Reading the interface of a minibinder for a Dyadobacter lipocalin-like protein

The target, a lipocalin-like domain-containing protein from Dyadobacter: MKKLIFCCLVVLMGACKDDKKDPEPEADYAPSFVGVYETITVEGGVTSRYKWDITTETKNQLNIKYTKNTEITISGTKVTLNQEYPLVAVKTTAQDNFEINEKVNVTQSTGEALNVRVSGIGSRIVNTNGIPQINITLKSSEASTSLPDEEIYLEFKKK

The starting binder, 83 residues long: EFNKKLFSVSEVLNLHVLMAKQGFSKDDMEEALKQDNTPGKVELLENGLFKLTIYIDDDDNKYIFESYFDKYGVVIERIFKVN

Structure prediction before any mutation:
């Protein structure tokens, strides 16, 4: 009786093995975000150019080389502030979403690095011109300051 | 394409720090505030420090940001005041 039940269970487990219910591999959403994305803000005489170079080496994780160039012309002389945010722990959460929430050491052309926390949820769409685009409200805060979080809404278009 | 700029106090400071390192005057730094549409002022103090003041107005609150930095781009202090 116990042997027969065990044999039946083994056969049923074999039949269940043919069952389409076997766990499927977890989807890797990261490759869909890979590429170079850019956007620009212009406010008065100040232009900021944002570039994201998105790569992946680990399932559902992105590396974003985030560069920001801010330019102003004063008395005929161009001043350019360059900043780089190396984001290395960005998690894809769905086919069209990823989350940034990490502390970064920002290098900048002032020579002084910043330590900031960057956070936001990126949402991928195809815009009205058929171009892949990432929309994000990007928050930044400096550790150990009482400043409110800085926020900017950006629409990054794929190159 | 333009994105709306919100609460960019650190970016304004970092631009002014760079301008100080490049030898721009107090008046040039105030012109940069105007071009950035940032309400504020820049003072050159008797001790040689620059003082950047930024007025922040959101829906419910008014804030004042102050920062002191030298001509070498060293930020001495950042002060955030609630009005």
């Amino acid at each position: 009786m116990k042997k027969l039940i065990f044999c039946c269970l083994v056969v049923l487990m074999g039949a269940c093995k043919d069952d389409k219910k076997d766990p499927e591999p977890e989807a890797d959403y990261a490759p869909s975000f890979v590429g170079v994305y850019e956007t620009i803000t212009v406010e008065g005489g100040v232009t900021s150019r944002y570039k994201w170079d998105i790569t992946t080496e680990t399932k559902n994780q992105l590396n974003i080389k985030y560069t920001k160039n801010t330019e102003i012309t004063i008395s005929g002389t161009k001043v350019t502030l360059n900043q780089e945010y190396p984001l290395v722990a960005v998690k894809t959460t769905a086919q069209d979403n990823f989350e940034i929430n990490e502390k970064v050491n920002v290098t900048q052309s002032t020579g002084e690095a910043l330590n900031v926390r960057v956070s936001g949820i990126g949402s991928r769409i195809v815009n009205t011109n058929g171009i892949p685009q990432i929309n994000i409200t990007l928050k930044s805060s400096e550790a150990s300051t009482s400043l409110p979080d800085e926020e900017i809404y950006l629409e990054f278009k794929k190159k | 394409e333009f994105n709306k700029k919100l609460f960019s106090v650190s970016e304004v400071l970092n631009l002014h720090v760079l301008m100080a390192k490049q030898g721009f005057s107090k008046d040039d730094m105030e012109e940069a505030l105007k071009q950035d549409n940032t309400p504020g002022k820049v003072e050159l103090l008797e001790n040689g420090l620059f003082k950047l003041t930024i007025y922040i107005d959101d829906d419910d609150n008014k804030y004042i940001f102050e920062s002191y930095f030298d001509k070498y781009g060293v930020v001495i202090e950042r002060i955030f005041k609630v009005n």

The site lies mostly on the target's strands. It offers a hydrophobic patch (Ile72, Ile74, Val79 and Leu81), a positive Lys68, a stretch bearing Glu43 and Val46, and a region where Leu147 and Pro148 sit between acidic Glu142 and Glu150. The binder, which carries every mutation below, meets this surface mainly with two helices. All structures and outcomes here are computed, and no binding has been measured.

1. Would Asn3Glu with Ser10Glu make the binder better? Asn3, in the opening loop, has no stable target contact, while Ser10, in helix 1, grazes target Glu142. Result: Probably not; it looks far worse, and the starting design stays. No reliable bound arrangement emerges, so any reason is a guess, but Glu10 may be repelled by the target's Glu142 and Glu150.

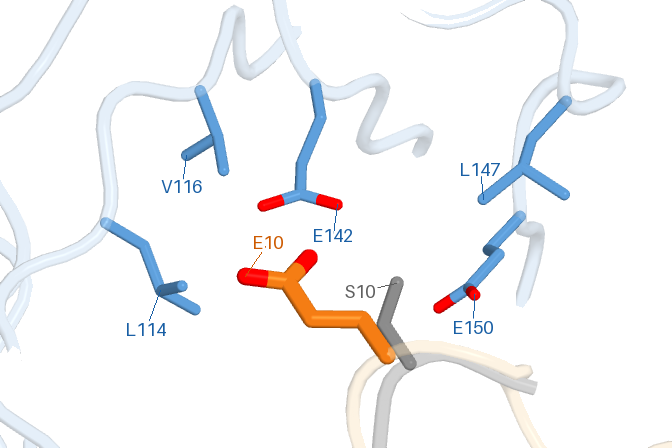
Ser10Glu overlaid on the earlier design's pose, with the old side chain gray, the new one orange, and target residues including Glu142, Leu147 and Glu150 blue. Dashes in these pictures mark polar contacts in a single prediction; the text follows the consensus of the predictions, so the two can differ.

2. Would you expect Asp36Met to loosen this binder's hold on the target? Asp36, in helix 2, rests against target Val46. Result: No, the predicted hold tightens greatly, and this becomes the best design so far. Met36 also rests on Val46, and binder Phe7 gains contact with target Glu43. A nonpolar side chain probably suits valine better than a carboxylate, which is costly to take out of water.

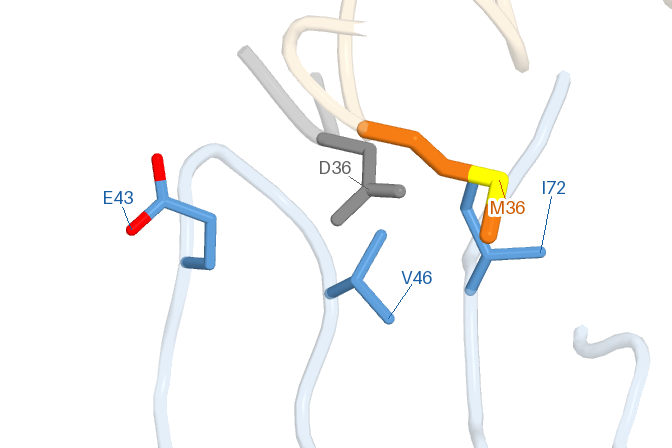
Asp36Met with target Glu43, Val46 and Ile72.

3. Would a design with Asn3His and Asp28Phe outcompete the best design so far? Asn3 has no steady partner; Asp28, in helix 2, lies against target Ile74 and hydrogen-bonds to target Ser75. Result: No, it is predicted to lose. His3 brushes target Thr41, and Phe28 reaches target Ile74, Thr77 and Val79 but gives up the hydrogen bond. Binder Leu15, Val17 and Met19 each lose a contact, so the ring may crowd helix 1.

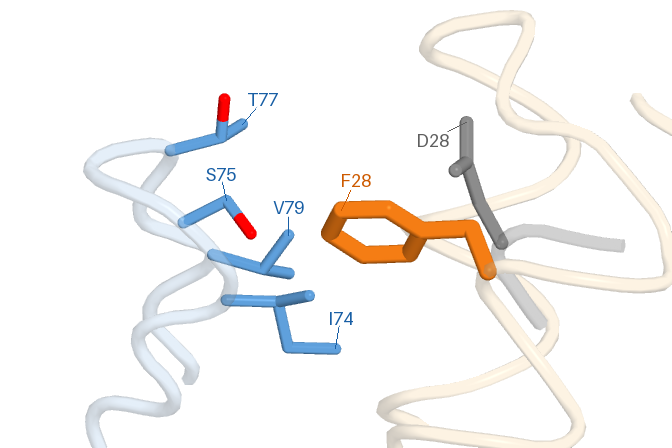
Asp28Phe with target Ile74, Ser75, Thr77 and Val79.

4. Say we engineer Ser10Tyr and Asp28Tyr into the binder. Ser10 now hydrogen-bonds to target Glu142, and Asp28 meets target Ile74 and Ser75. Gain, loss, or no real change in binding? Result: A large predicted loss. The binder cannot be placed with confidence. Either ring may be too bulky for its position, but the pair does not tell us which.

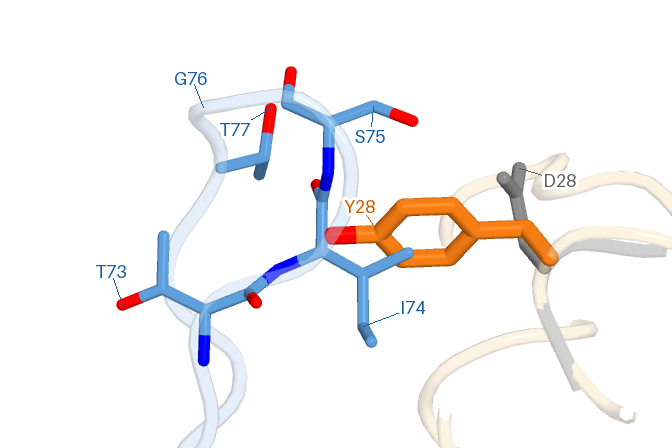
Asp28Tyr overlaid on the earlier design's pose, near target Ile74, Ser75 and Thr77.

5. Can we order Phe7Asp with Gln22Ile without worrying about losing binding? Loop residue Phe7 leans on target Glu43 and Val46, and Gln22, in helix 1, just reaches target Val79. Result: No, predicted binding drops sharply. The binder docks differently, with Asp7 lacking a stable contact and Ile22 against target Thr70 and Ile72. An acid near target Glu43 may dislodge the loop, though the isoleucine could also encourage the shift.

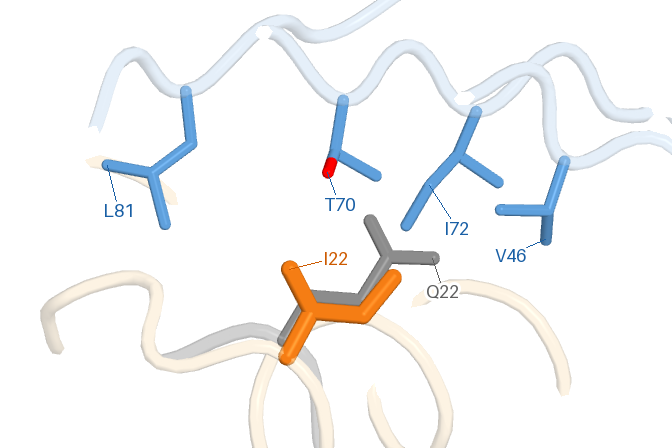
Gln22Ile near target Val46, Thr70, Ile72 and Leu81, with the old binder overlaid on the new pose.

6. Would Asn3Tyr alone make the binder better? Asn3 still makes no lasting contact with the target. Result: Probably not; it looks unchanged, so we keep Asn3. Tyr3 finds no partner either, which likely explains the tie, even though binder Tyr63 now touches target Leu147.

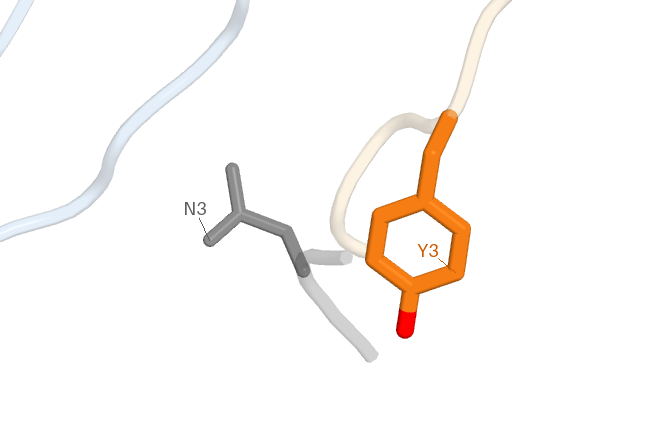
Asn3Tyr, with the old binder overlaid on the new pose and no target residue close enough to draw.

7. Would you expect Asp28Val to loosen the hold? It removes the aspartate that touches target Ile74 and hydrogen-bonds to target Ser75. Result: No, the modelled hold is about the same, and Asp28 stays. Val28 keeps only the Ile74 contact, while binder Asn14 and Leu15 change partners. The hydrogen bond seems dispensable, and a compact side chain may fit here more easily than a ring.

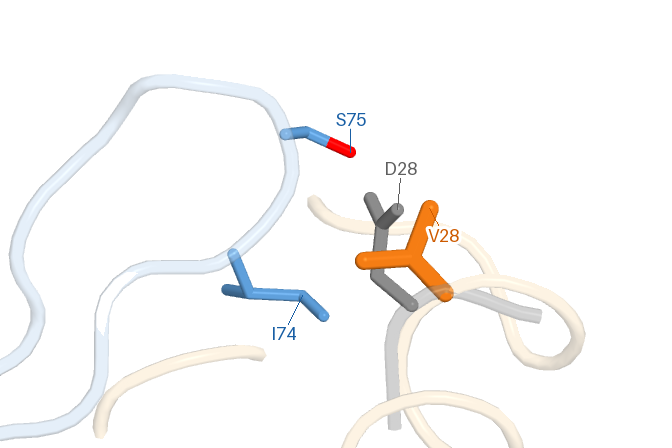
Asp28Val with target Ile74 and Ser75.

8. Would a design with Glu1Met and Glu11Asp outcompete the best design so far? Glu1, at the chain's tip, has no steady contact; Glu11, in helix 1, forms a salt bridge with target Lys68. Result: Yes, it is predicted to win, and both mutations carry forward. Met1 stays free, while Asp11 keeps the bridge and adds a hydrogen bond to target Gln83. The shorter acid may fit better, although the mutations come together and other contacts shift, including loss of binder Arg78's bridge to target Glu142.

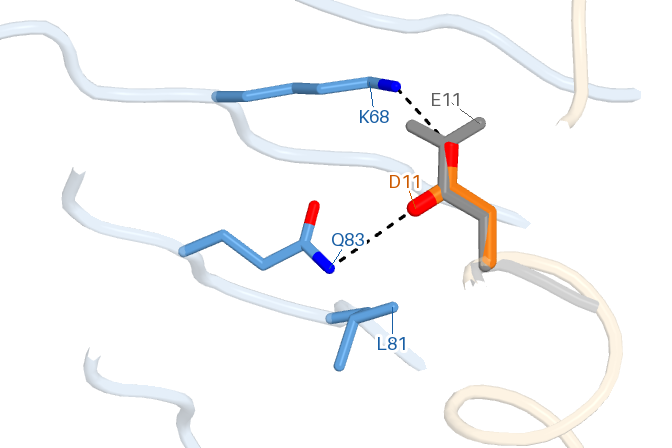
Glu11Asp with target Lys68, Leu81 and Gln83.

9. Say we introduce Asn3Asp and Leu6Phe into the opening loop. Asn3 now hydrogen-bonds to the backbone of target Tyr153, and Leu6 sits against target Thr41, Glu43 and Ile152. Gain, loss, or no real change? Result: No real change is predicted, and neither is kept. Asp3 lets go, and Phe6 touches only target Glu43. A restored backbone hydrogen bond between binder Gln35 and target Gly45 may compensate.

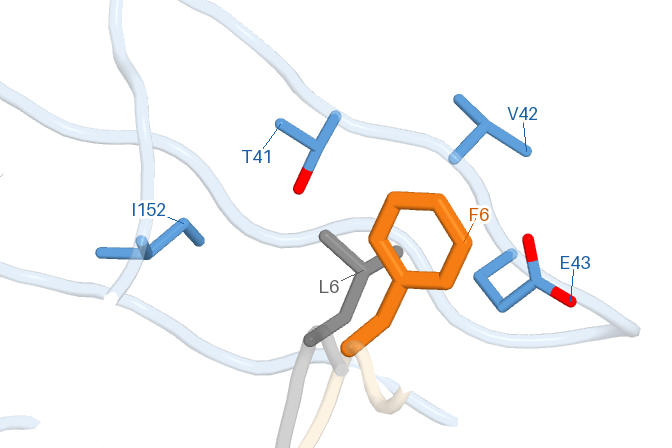
Leu6Phe with target Thr41, Val42, Glu43 and Ile152.

10. Can we order Phe7Tyr with Asp11Glu without risking binding? Phe7 contacts target Glu43 and Val46, and Asp11 engages target Lys68 and Gln83. Result: No, binding is expected to drop. Tyr7 lies against target Val46 and Thr70, while Glu11 keeps the salt bridge but loses the Gln83 bond. This fits a preference for aspartate at binder position 11, though the added hydroxyl may also carry a cost.

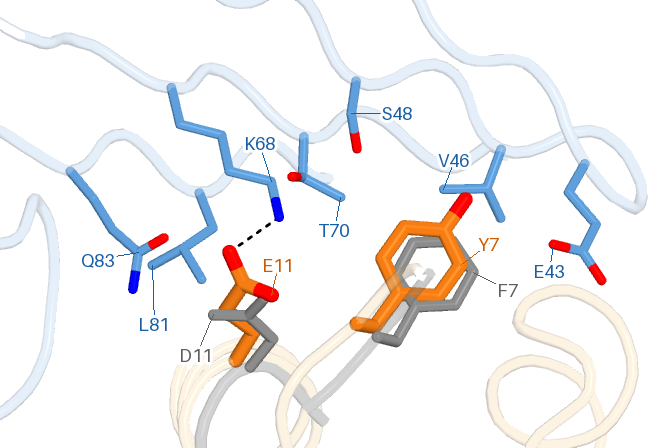
Phe7Tyr and Asp11Glu with target Glu43, Val46, Lys68, Thr70 and Gln83.

11. Would Gln22Lys with Asn37Gly improve the binder? Gln22 skims target Lys78 and Val79, and loop residue Asn37 touches and hydrogen-bonds to target Glu43. Result: Probably not; it looks about the same, so both are set aside. Gly37 has no stable contact, and Lys22 settles on target Val79 as binder Met19 leaves it. The Asn37 bond may contribute little, or the changes may cancel.

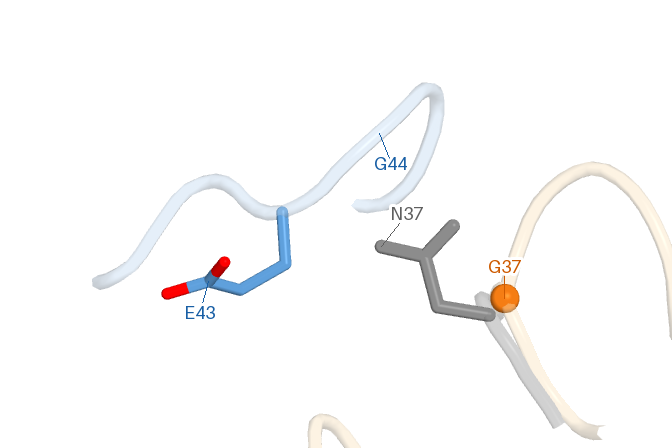
Asn37Gly with target Glu43 and Gly44.

12. Would you expect Asp58Ile to loosen the binder's grip? Asp58 sits in a loop, against target Pro148. Result: Yes, the predicted grip loosens greatly. With no trustworthy pose, contacts cannot explain why. Aspartate often stabilizes turns that branched isoleucine fits poorly, so the binder's own loop may suffer.

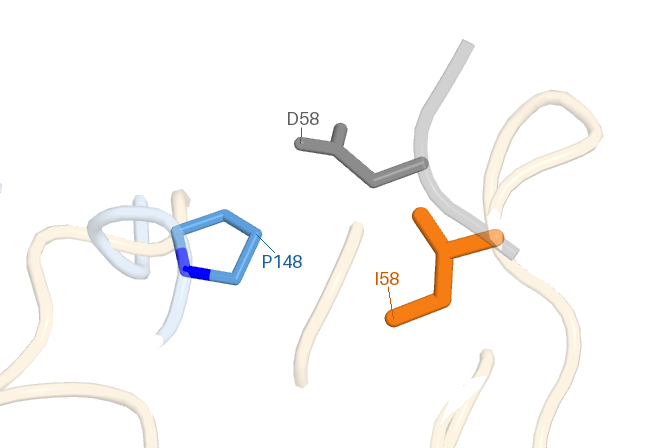
Asp58Ile overlaid on the earlier design's pose, beside target Pro148.

13. Would a design with Asn3Glu and Leu6Glu outcompete the best design so far? Asn3 bonds to the backbone of target Tyr153, and Leu6 covers target Thr41, Glu43 and Ile152. Result: Plausibly not; they are evenly matched in the prediction, and neither mutation is kept. Both glutamates lack steady contacts, while binder Gln35 again bonds to target Gly45. These loop positions seem forgiving, which points to Ser10Glu as the likelier problem in design 1.

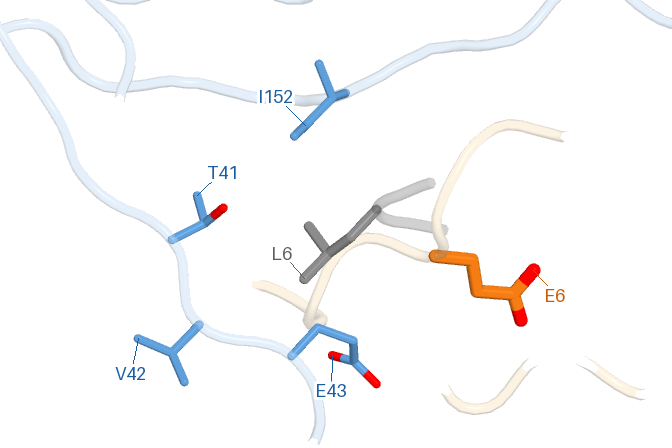
Leu6Glu with target Thr41, Val42, Glu43 and Ile152.

14. Say we build in Phe7Leu and Phe80Leu. Phe7 rests on target Glu43 and Val46, while Phe80, in strand 4, currently has no steady contact. Gain, loss, or no real change? Result: A predicted gain, and both carry forward. Leu7 keeps the Val46 contact and makes a backbone hydrogen bond to target Glu43; Leu80 nestles against target Ser146, Leu147 and Pro148. Smaller hydrophobic side chains may let the surfaces settle closer, though neither earns the credit alone. Binder Asp11 loses its bond to target Gln83, so that bond appears optional.

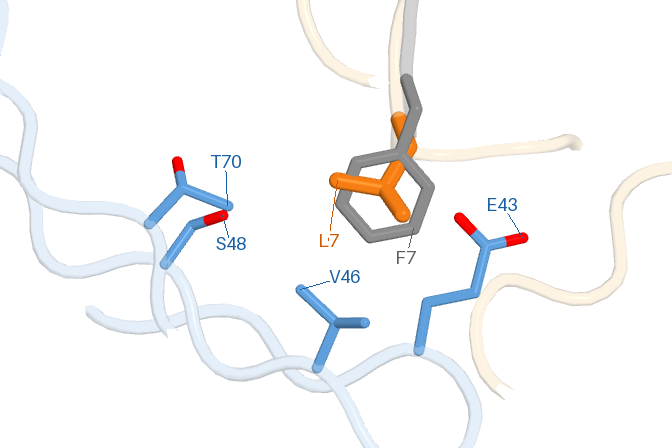
Phe7Leu with target Glu43, Val46, Ser48 and Thr70.

15. Can we order Gln22Asn without worrying about losing binding? Gln22 only brushes target Thr77, Lys78 and Val79. Result: Yes, predicted binding holds steady, although Gln22 stays. The shorter Asn22 has no lasting contact, suggesting that those glancing touches matter little.

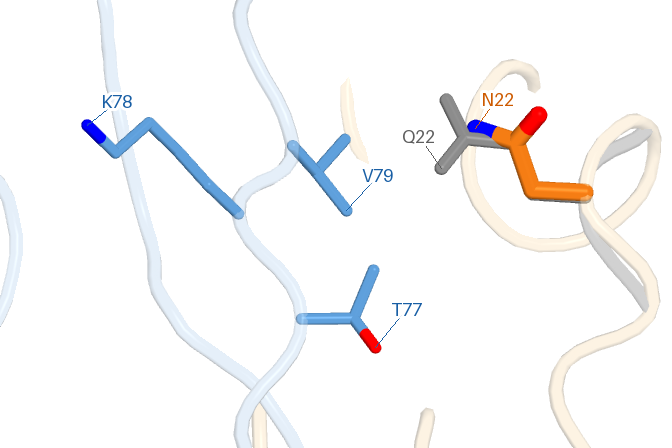
Gln22Asn with target Thr77, Lys78 and Val79.

16. Would Leu15Trp with Met19Val make the binder better? In helix 1, Leu15 meets target Leu81 and Met19 meets target Val79. Result: Probably not; it looks worse. Val19 keeps its partner, and Trp15 spreads across target Ile72, Ile74, Val79 and Leu81. Yet binder Leu7 loses its backbone hydrogen bond, and binder Val9 leaves target Pro148. The large ring may win local contact by shifting the rest of the binder.

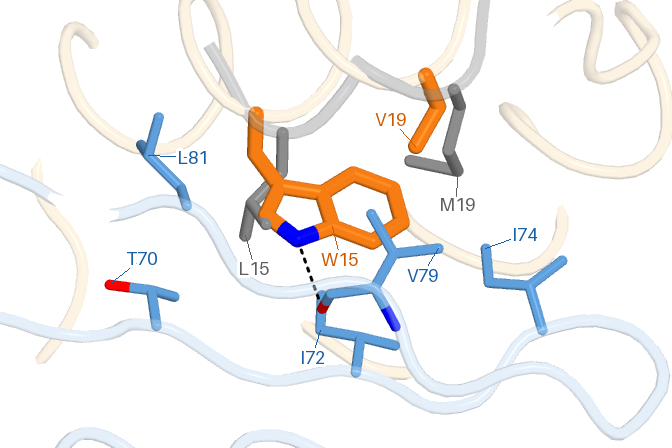
Leu15Trp and Met19Val with target Ile72, Ile74, Val79 and Leu81.

Design 14 is the best overall, predicted to be far better than the start. It carries Glu1Met, Phe7Leu, Glu11Asp, Asp36Met and Phe80Leu.

Its sequence: MFNKKLLSVSDVLNLHVLMAKQGFSKDDMEEALKQMNTPGKVELLENGLFKLTIYIDDDDNKYIFESYFDKYGVVIERILKVN

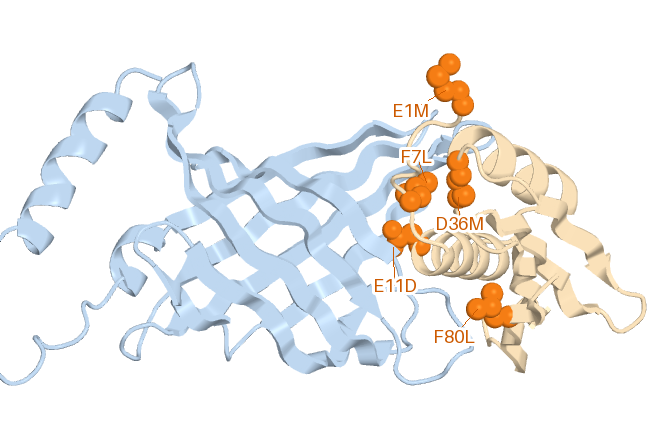
The whole final complex, with the target pale blue, the binder pale orange, and side chains that differ from the start as orange spheres.

What, then, does this target want? The predictions favor nonpolar cover for its Ile72, Ile74, Val79 and Leu81, supplied by binder Leu15, Leu18, Met19, Phe24 and Met36. Methionine at binder position 36 is the clearest single gain, first touching target Val46 and finally Ile72. Binder Leu7 and Leu80 are favored as a pair, facing target Val46 and the loop around target Leu147. Among polar contacts, the favored design puts a short acid, Asp11, opposite target Lys68, pairs Arg78 with target Glu142, and bonds Gln35 to the target's backbone.

The predictions tolerate change at binder positions 3 and 6, and polar swaps at 22. They favor keeping binder Asp58 and, less certainly, the small Ser10. Judging from paired mutations, they discourage aspartate or tyrosine at binder position 7 and aromatic rings at 15 and 28, even where a ring touches more of the target.